User: The target is a carboxypeptidase regulatory-like domain-containing protein from a Planctomycetaceae bacterium, and the starting design is a 67-residue minibinder.

Target: MANSKTRYCSHTGLALAALAMLFAQGCHKSEVQLGAVQGEVTLDGQPLADATVRFIPTAGGRTAFGRTDTKGHYKMLYSASASGALVGSMRVEITTGDPDAPTPTEKVPAKYNVSSELTAEVGSKSNVLDFPLTSK

Starting design: EAFRSEREILNALYELEFDITEMIETIENPDPELSPEERRRKLLRQFERFMRNLRRYPRRLIAYLRQ

The two are predicted to dock like this:
Amino acid sequence: MANSKTRYCSHTGLALAALAMLFAQGCHKSEVQLGAVQGEVTLDGQPLADATVRFIPTAGGRTAFGRTDTKGHYKMLYSASASGALVGSMRVEITTGDPDAPTPTEKVPAKYNVSSELTAEVGSKSNVLDFPLTSK
Amino acid sequence: EAFRSEREILNALYELEFDITEMIETIENPDPELSPEERRRKLLRQFERFMRNLRRYPRRLIAYLRQ
Repeated sequence: MANSKTRYCSHTGLALAALAMLFAQGCHKSEVQLGAVQGEVTLDGQPLADATVRFIPTAGGRTAFGRTDTKGHYKMLYSASASGALVGSMRVEITTGDPDAPTPTEKVPAKYNVSSELTAEVGSKSNVLDFPLTSK
Repeated sequence: EAFRSEREILNALYELEFDITEMIETIENPDPELSPEERRRKLLRQFERFMRNLRRYPRRLIAYLRQ
């Protein structure tokens, strides 16, 4: 539009309009997009029980947590009231044991926890994601 | 070692929330296949994990806030 009575001019008005357009374009479908996640964790082919599984979104956002049972099964929890994990790419960390114990009790190599090389992709539907770990 | 960012602080808090949620679930929705003794041992293990995480994080937070 050639006449910029509303666009120019008002330095404050232009700022408000720009901010409104950012909100309109950045508004997601109300809230976070979660996908349900479950699976199995094994270490050297054996179920890894009582392990903590962390799904850390690479694009940012809230980490989801899971805990493996005696059969190595886990389900991810996003929050106290919501299951799953954010849709997207994840860095995955898996830990066991008590780091404060007199002797080390961590069964999982650093490449799966503090220096994790594990990744996953969480889709918007149900996801079955297994982690066959090796102790080497 | 100190937290390196507020995001790390938030994620530690979310982990504590997860630990609490597991204890509440164990109490409110007990597994019918567990005996009362087995459930009590599970709760004790869950509480000890929560306490370990709870003791570890304040030192890291204080170190972050003092720099």

How does the design sit on the target?

Model: All the structures and binding effects described here are computed, not measured. The binder's first helix lies across target strands and loops. Its F18 rests against target F65, G66, R67 and L77, and its T21 also touches L77. Its acidic residues form salt bridges with target arginines: E15 with R54, E17 with R62, and both D19 and E22 with R67. Binder N11 hydrogen-bonds to target T63, while binder Y14 leans on target R62.

From the second helix, R49 and R52 pair with target D50 and D98 respectively, and R56 meets target P99. Each step mutates the parent, meaning the best design so far, beginning with this one.

User: What does T21L do?

Model: Predicted binding is about the same. On the first helix, leucine keeps threonine's contact with target L77 and also reaches A80. Binder R52 picks up target D100, but binder E17 loses its hold on A80, including a backbone hydrogen bond. The gains and losses may cancel, and the parent keeps T21.

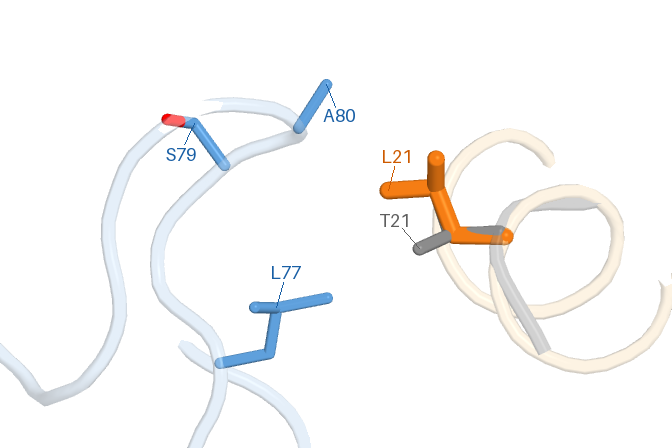
T21L beside target L77, S79 and A80, with the old side chain in gray, the new one in orange and target residues in blue. Dashes in these pictures mark polar contacts in a single prediction; a bond that most other predictions lack is treated as absent in the text.

User: And R45K, on the second helix?

Model: The model finds little difference in binding. Arginine only grazes target D50, whereas lysine forms a salt bridge with it. Charge pairs exposed to water often contribute little, which could be the case here. The mutation is not carried forward.

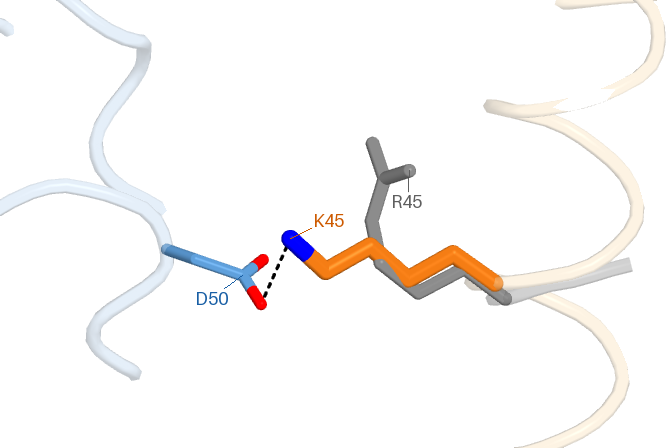
R45K shown with target D50.

User: What about E15D?

Model: Predicted binding is much weaker. Glutamate reaches from the first helix to pair with target R54 and lie against F65. With aspartate, the model cannot place the binder reliably, so there are no new contacts to compare. The charge is the same but the side chain is one carbon shorter, suggesting that reach matters. E15 stays.

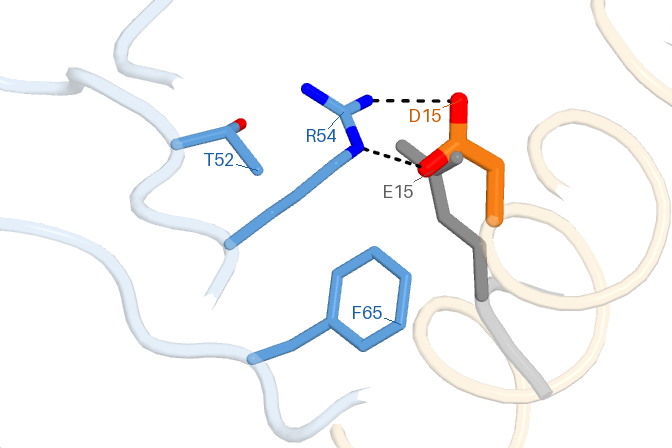
E15D with target T52, R54 and F65.

User: How does L10M fare?

Model: It is predicted to improve binding, and this design becomes the parent. Neither leucine nor methionine makes a lasting target contact from this first-helix position. Nearby, binder R7 gains a hydrogen bond to the backbone of target P57. The effect may be indirect, since position 10's own contacts do not explain it.

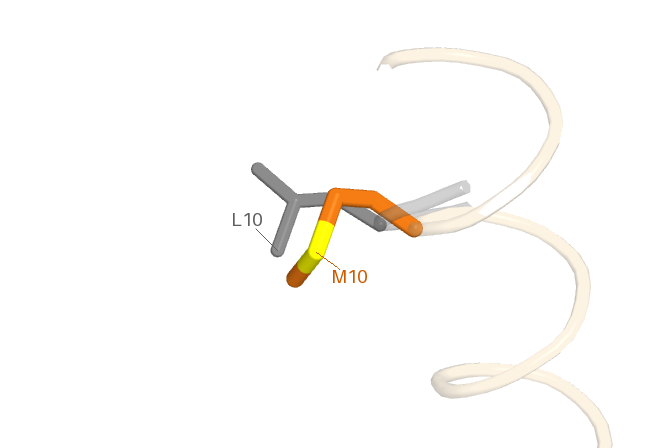
L10M, with no target residue near enough to draw.

User: What happens with E15V on that parent?

Model: The design is far less likely to bind, by the model. Valine still touches target F65, but the salt bridge to R54 disappears, as does binder R7's bond to target P57. Nonpolar contact alone seems insufficient here, and valine's branching close to the backbone also suits helices poorly. The parent is unchanged.

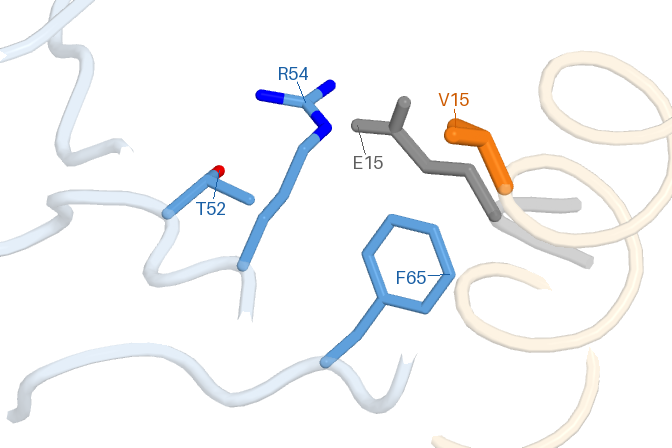
E15V beside target T52, R54 and F65.

User: Suppose the next step reverses a charge, with R45E?

Model: Predicted binding hardly moves. In this parent, neither arginine nor glutamate at position 45 holds a consistent contact with the target. Together with the lysine result, that suggests the position is fairly indifferent to charge. R45 remains.

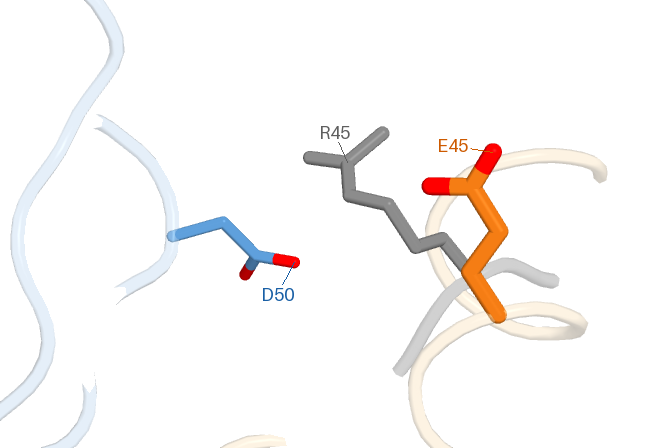
R45E near target D50.

User: What does F18S do in the first helix?

Model: It is predicted to impair binding. The phenylalanine ring spans target F65, G66, R67 and L77, while serine only touches F65 and hydrogen-bonds to R67. Other contacts appear: binder E15 pairs with target R67, binder R45 pairs with target D50, and binder T21 meets target A80. These apparently cannot replace the ring's broad coverage, and F18 is retained.

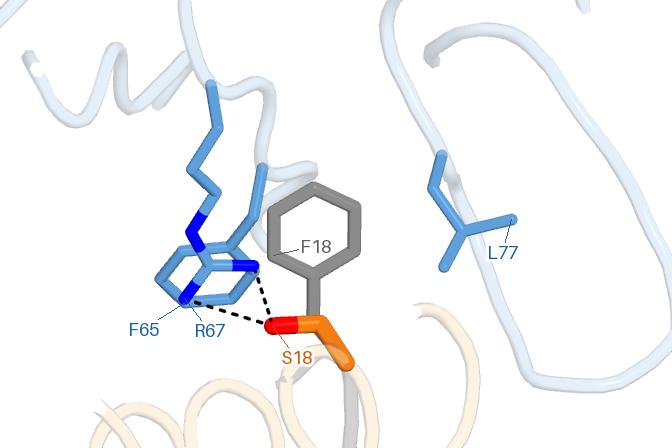
F18S with target F65, R67 and L77, the old binder overlaid on the new pose.

User: And E17W?

Model: Computed binding is much weaker. This first-helix glutamate forms a salt bridge with target R62, touches A80 and hydrogen-bonds to the A80 backbone. Tryptophan, for all its size, settles into no target contact. These loop residues probably suit a carboxylate, which can both balance a positive charge and accept a backbone hydrogen bond. The mutation is dropped.

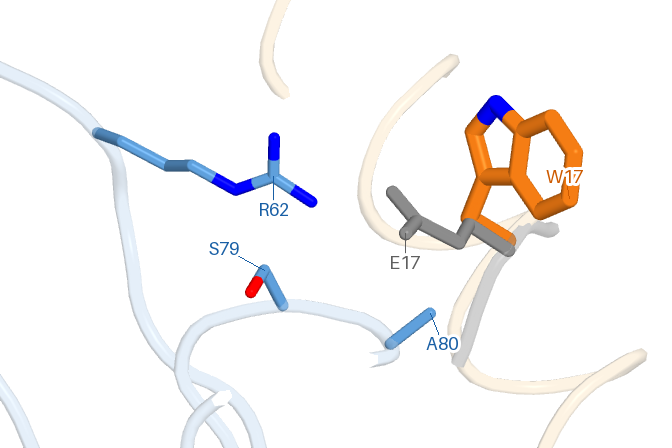
E17W alongside target R62, S79 and A80.

User: What comes of R56M?

Model: By the model, this design is less likely to bind. In the parent, R56 extends from the second helix to touch target D100, and methionine loses that contact without finding another. A positive side chain plausibly suits this acidic loop better than a neutral one. The parent keeps R56.

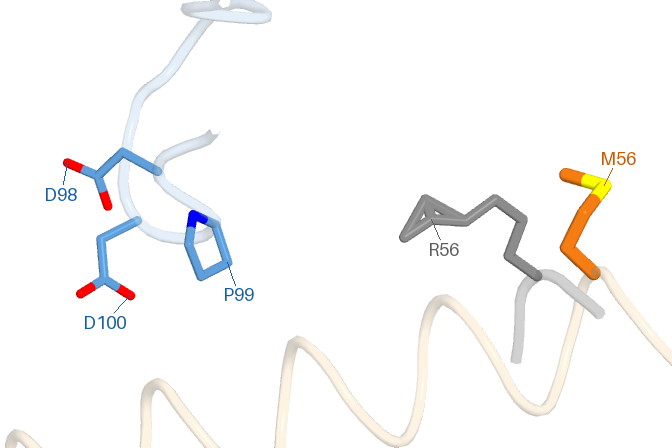
R56M with target D98, P99 and D100.

User: How does E15D behave now that L10M is present?

Model: It is again predicted to impair binding severely. The parent's glutamate engages target R54 and F65, while the aspartate variant has no dependable bound arrangement. L10M does not appear to ease the need for the longer side chain, so E15 stays.

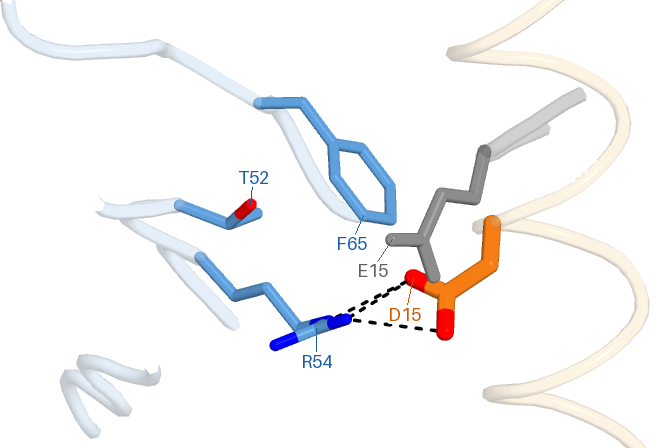
E15D shown against target T52, R54 and F65.

User: What about Y14E?

Model: Predicted binding is weaker. In the parent, this first-helix tyrosine lies against target R62 and F65. Glutamate keeps touching R62 and adds a salt bridge to it, but gives up F65, and binder R7 loses its bond to target P57. The aromatic surface seems worth more here than another charge pair. Y14 is kept.

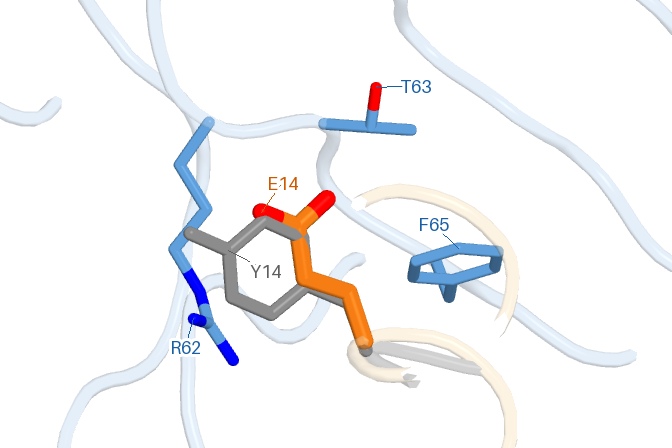
Y14E with target R62, T63 and F65.

User: And E15Q?

Model: Modelled binding is essentially unchanged. Glutamine preserves the contact with target F65 and replaces the R54 salt bridge with a hydrogen bond. Set beside aspartate and valine, this suggests that position 15 needs glutamate's length and a polar tip more than its negative charge. With no clear gain, the parent retains glutamate.

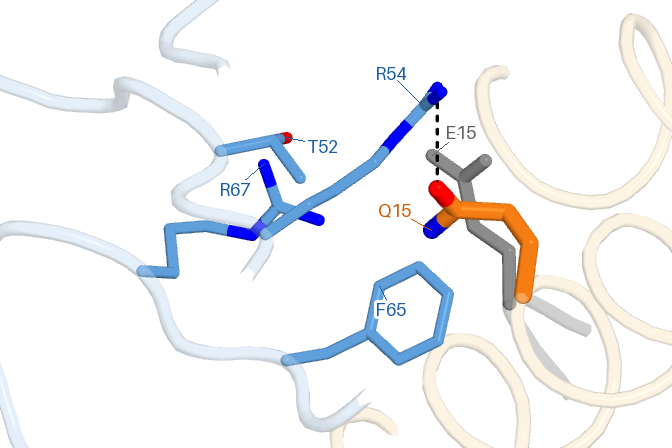
E15Q among target T52, R54, F65 and R67.

User: What is the effect of R7F?

Model: It is expected to impair binding. Early in the parent's first helix, arginine hydrogen-bonds to the backbone of target P57 and G61. Phenylalanine rests against G61 but has no side-chain donor for those bonds, which may account for the loss. R7 stays.

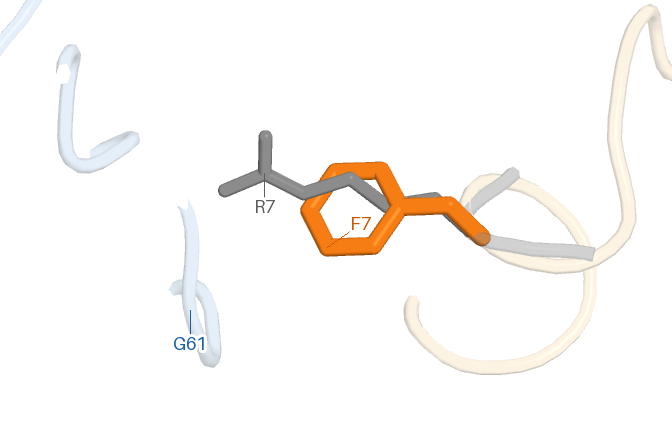
R7F near target G61, with the old binder superimposed on the new pose.

User: How does R52E turn out?

Model: The design is about as likely to bind as the parent, by the model. This second-helix arginine lies against target D98, whereas glutamate only brushes it. Meanwhile, binder R45 gains a salt bridge with target D50. That may compensate, or the D98 contact may simply matter little. The mutation is not adopted.

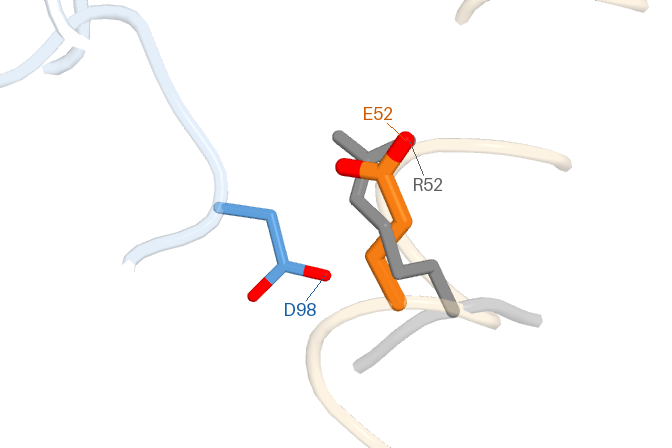
R52E beside target D98.

User: What does Q46Y do?

Model: Predicted binding is far weaker. Glutamine at this second-helix position has no persistent target contact. Tyrosine presses against target R67, and the binder shifts. Binder T21 gains target A80, but binder E22 loses both its packing and its salt bridge with R67. The added ring may be displacing a more useful partner for that arginine. Q46 remains.

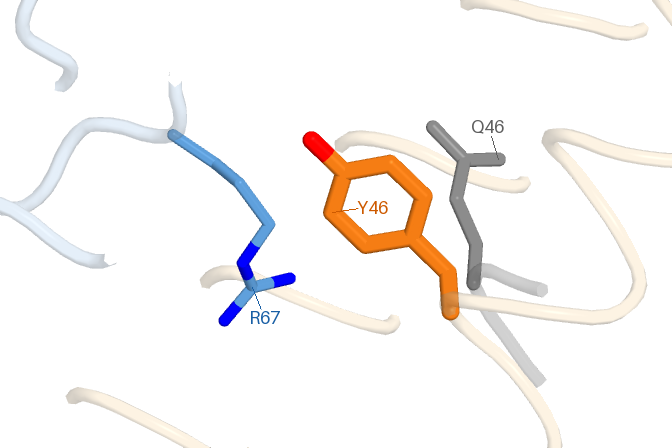
Q46Y with target R67, the old binder aligned to the new pose.

User: And N11Q, on the first helix?

Model: It leaves predicted binding roughly level. Asparagine hydrogen-bonds to target T63, while the longer glutamine loses that bond and instead rests against I56 and T63. The exchange looks about even, and the parent does not change.

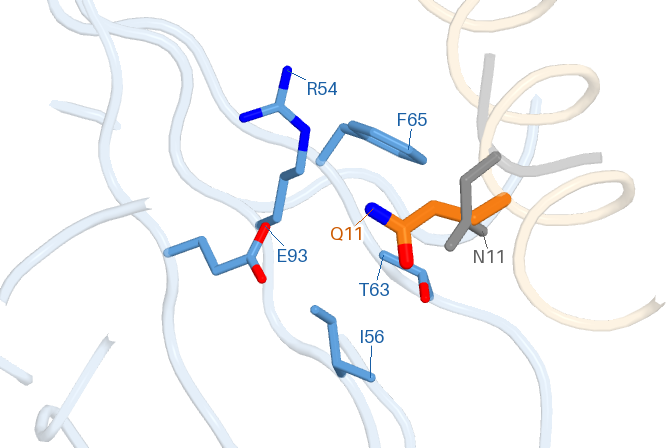
N11Q with target R54, I56, T63, F65 and E93.

User: What happens with F18M?

Model: The model makes this design much less likely to bind. Methionine keeps target F65 and L77 but loses the ring's contacts with G66 and R67, although binder E15 gains a salt bridge to R67. Both replacements at position 18 point to a preference for a broad, flat ring, though the contacts do not explain why methionine costs more than serine. F18 stays.

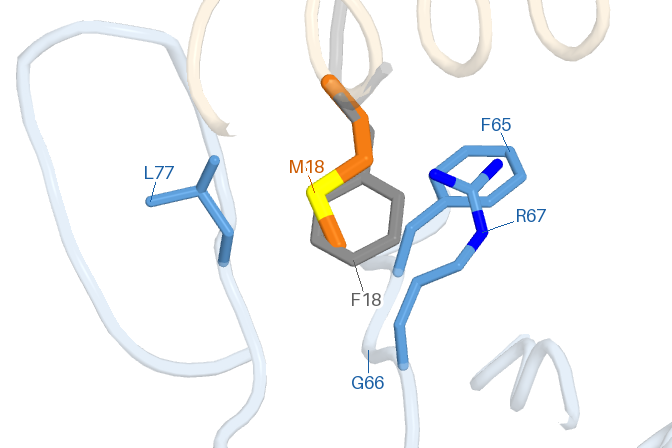
F18M with target F65, G66, R67 and L77, the old binder overlaid on the new pose.

User: What about N11D?

Model: Predicted binding is stronger, and N11D joins L10M in the parent. Aspartate keeps the hydrogen bond to target T63 and now also nestles against that residue. Binder R7 loses its bond to the target P57 backbone, so that particular bond appears dispensable. Unlike glutamine, aspartate preserves asparagine's length, and its negative charge may suit this arginine-rich face of the target.

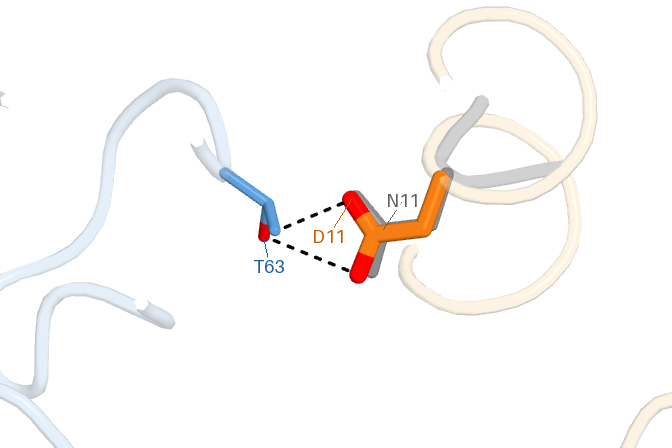
N11D beside target T63.

User: How does A12G fare?

Model: It is predicted to improve binding and is carried forward. Neither alanine nor glycine has a stable target contact at this first-helix position, so the contacts leave the gain unexplained. Glycine usually destabilizes helices, which makes this a result to be cautious about applying elsewhere.

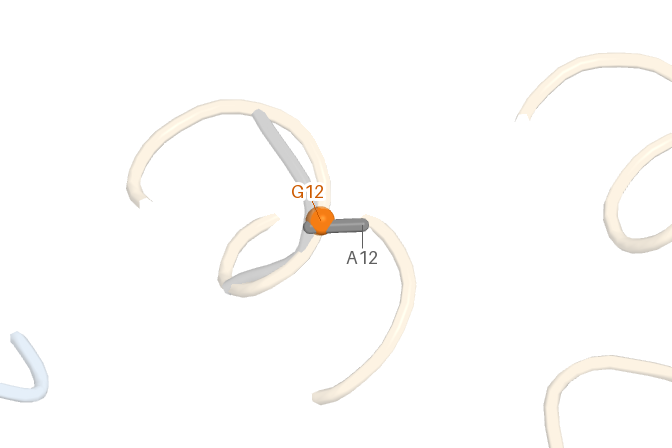
A12G, with the old binder superimposed on the new pose and no target residue close enough to draw.

User: Which design comes out best overall?

Model: The one combining L10M, N11D and A12G. Its predicted binding is much stronger than the starting design's, and its interface is modelled with confidence.

Final design: EAFRSEREIMDGLYELEFDITEMIETIENPDPELSPEERRRKLLRQFERFMRNLRRYPRRLIAYLRQ

The starting salt bridges and the contacts of binder F18 are all present. Binder R56 and R59 now both form salt bridges with target D100. Binder R7 lies against target I56, though close to the like charge of target R91. These differences cannot be assigned to any single mutation.

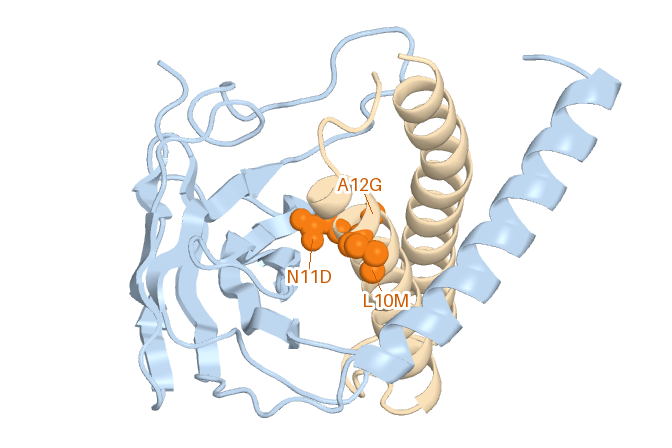
The whole final complex, with the target in pale blue, the binder in pale orange and side chains that differ from the start as orange spheres.

User: So what does this target want from a binder?

Model: The predictions favor a helix with aromatic residues flanked by polar, mostly acidic ones. Binder position 18 does best with phenylalanine spread over target F65, G66, R67 and L77, and position 14 with tyrosine against target R62 and F65. Position 15 calls for a polar side chain long enough to reach target R54, either glutamate or glutamine. Glutamate at 17 links target R62 to the A80 backbone, and aspartate at 11 suits target T63.

Around that center, the predictions favor arginine over the nonpolar replacements at binder positions 7 and 56, the latter facing the target's acidic loop. They also favor methionine at 10 and glycine at 12, with no direct contact to show why. Binder D19 and E22 pair with target R67, and binder R49 with target D50, although no mutation tests them directly. Binder positions 21, 45 and 52 tolerate the substitutions tried.

The changes to avoid, by the model, are shortening the binder's side chain at 15, removing the ring at 14 or 18, replacing the glutamate at 17 with a bulky aromatic, and adding a ring at 46, where it may compete with binder E22 for target R67.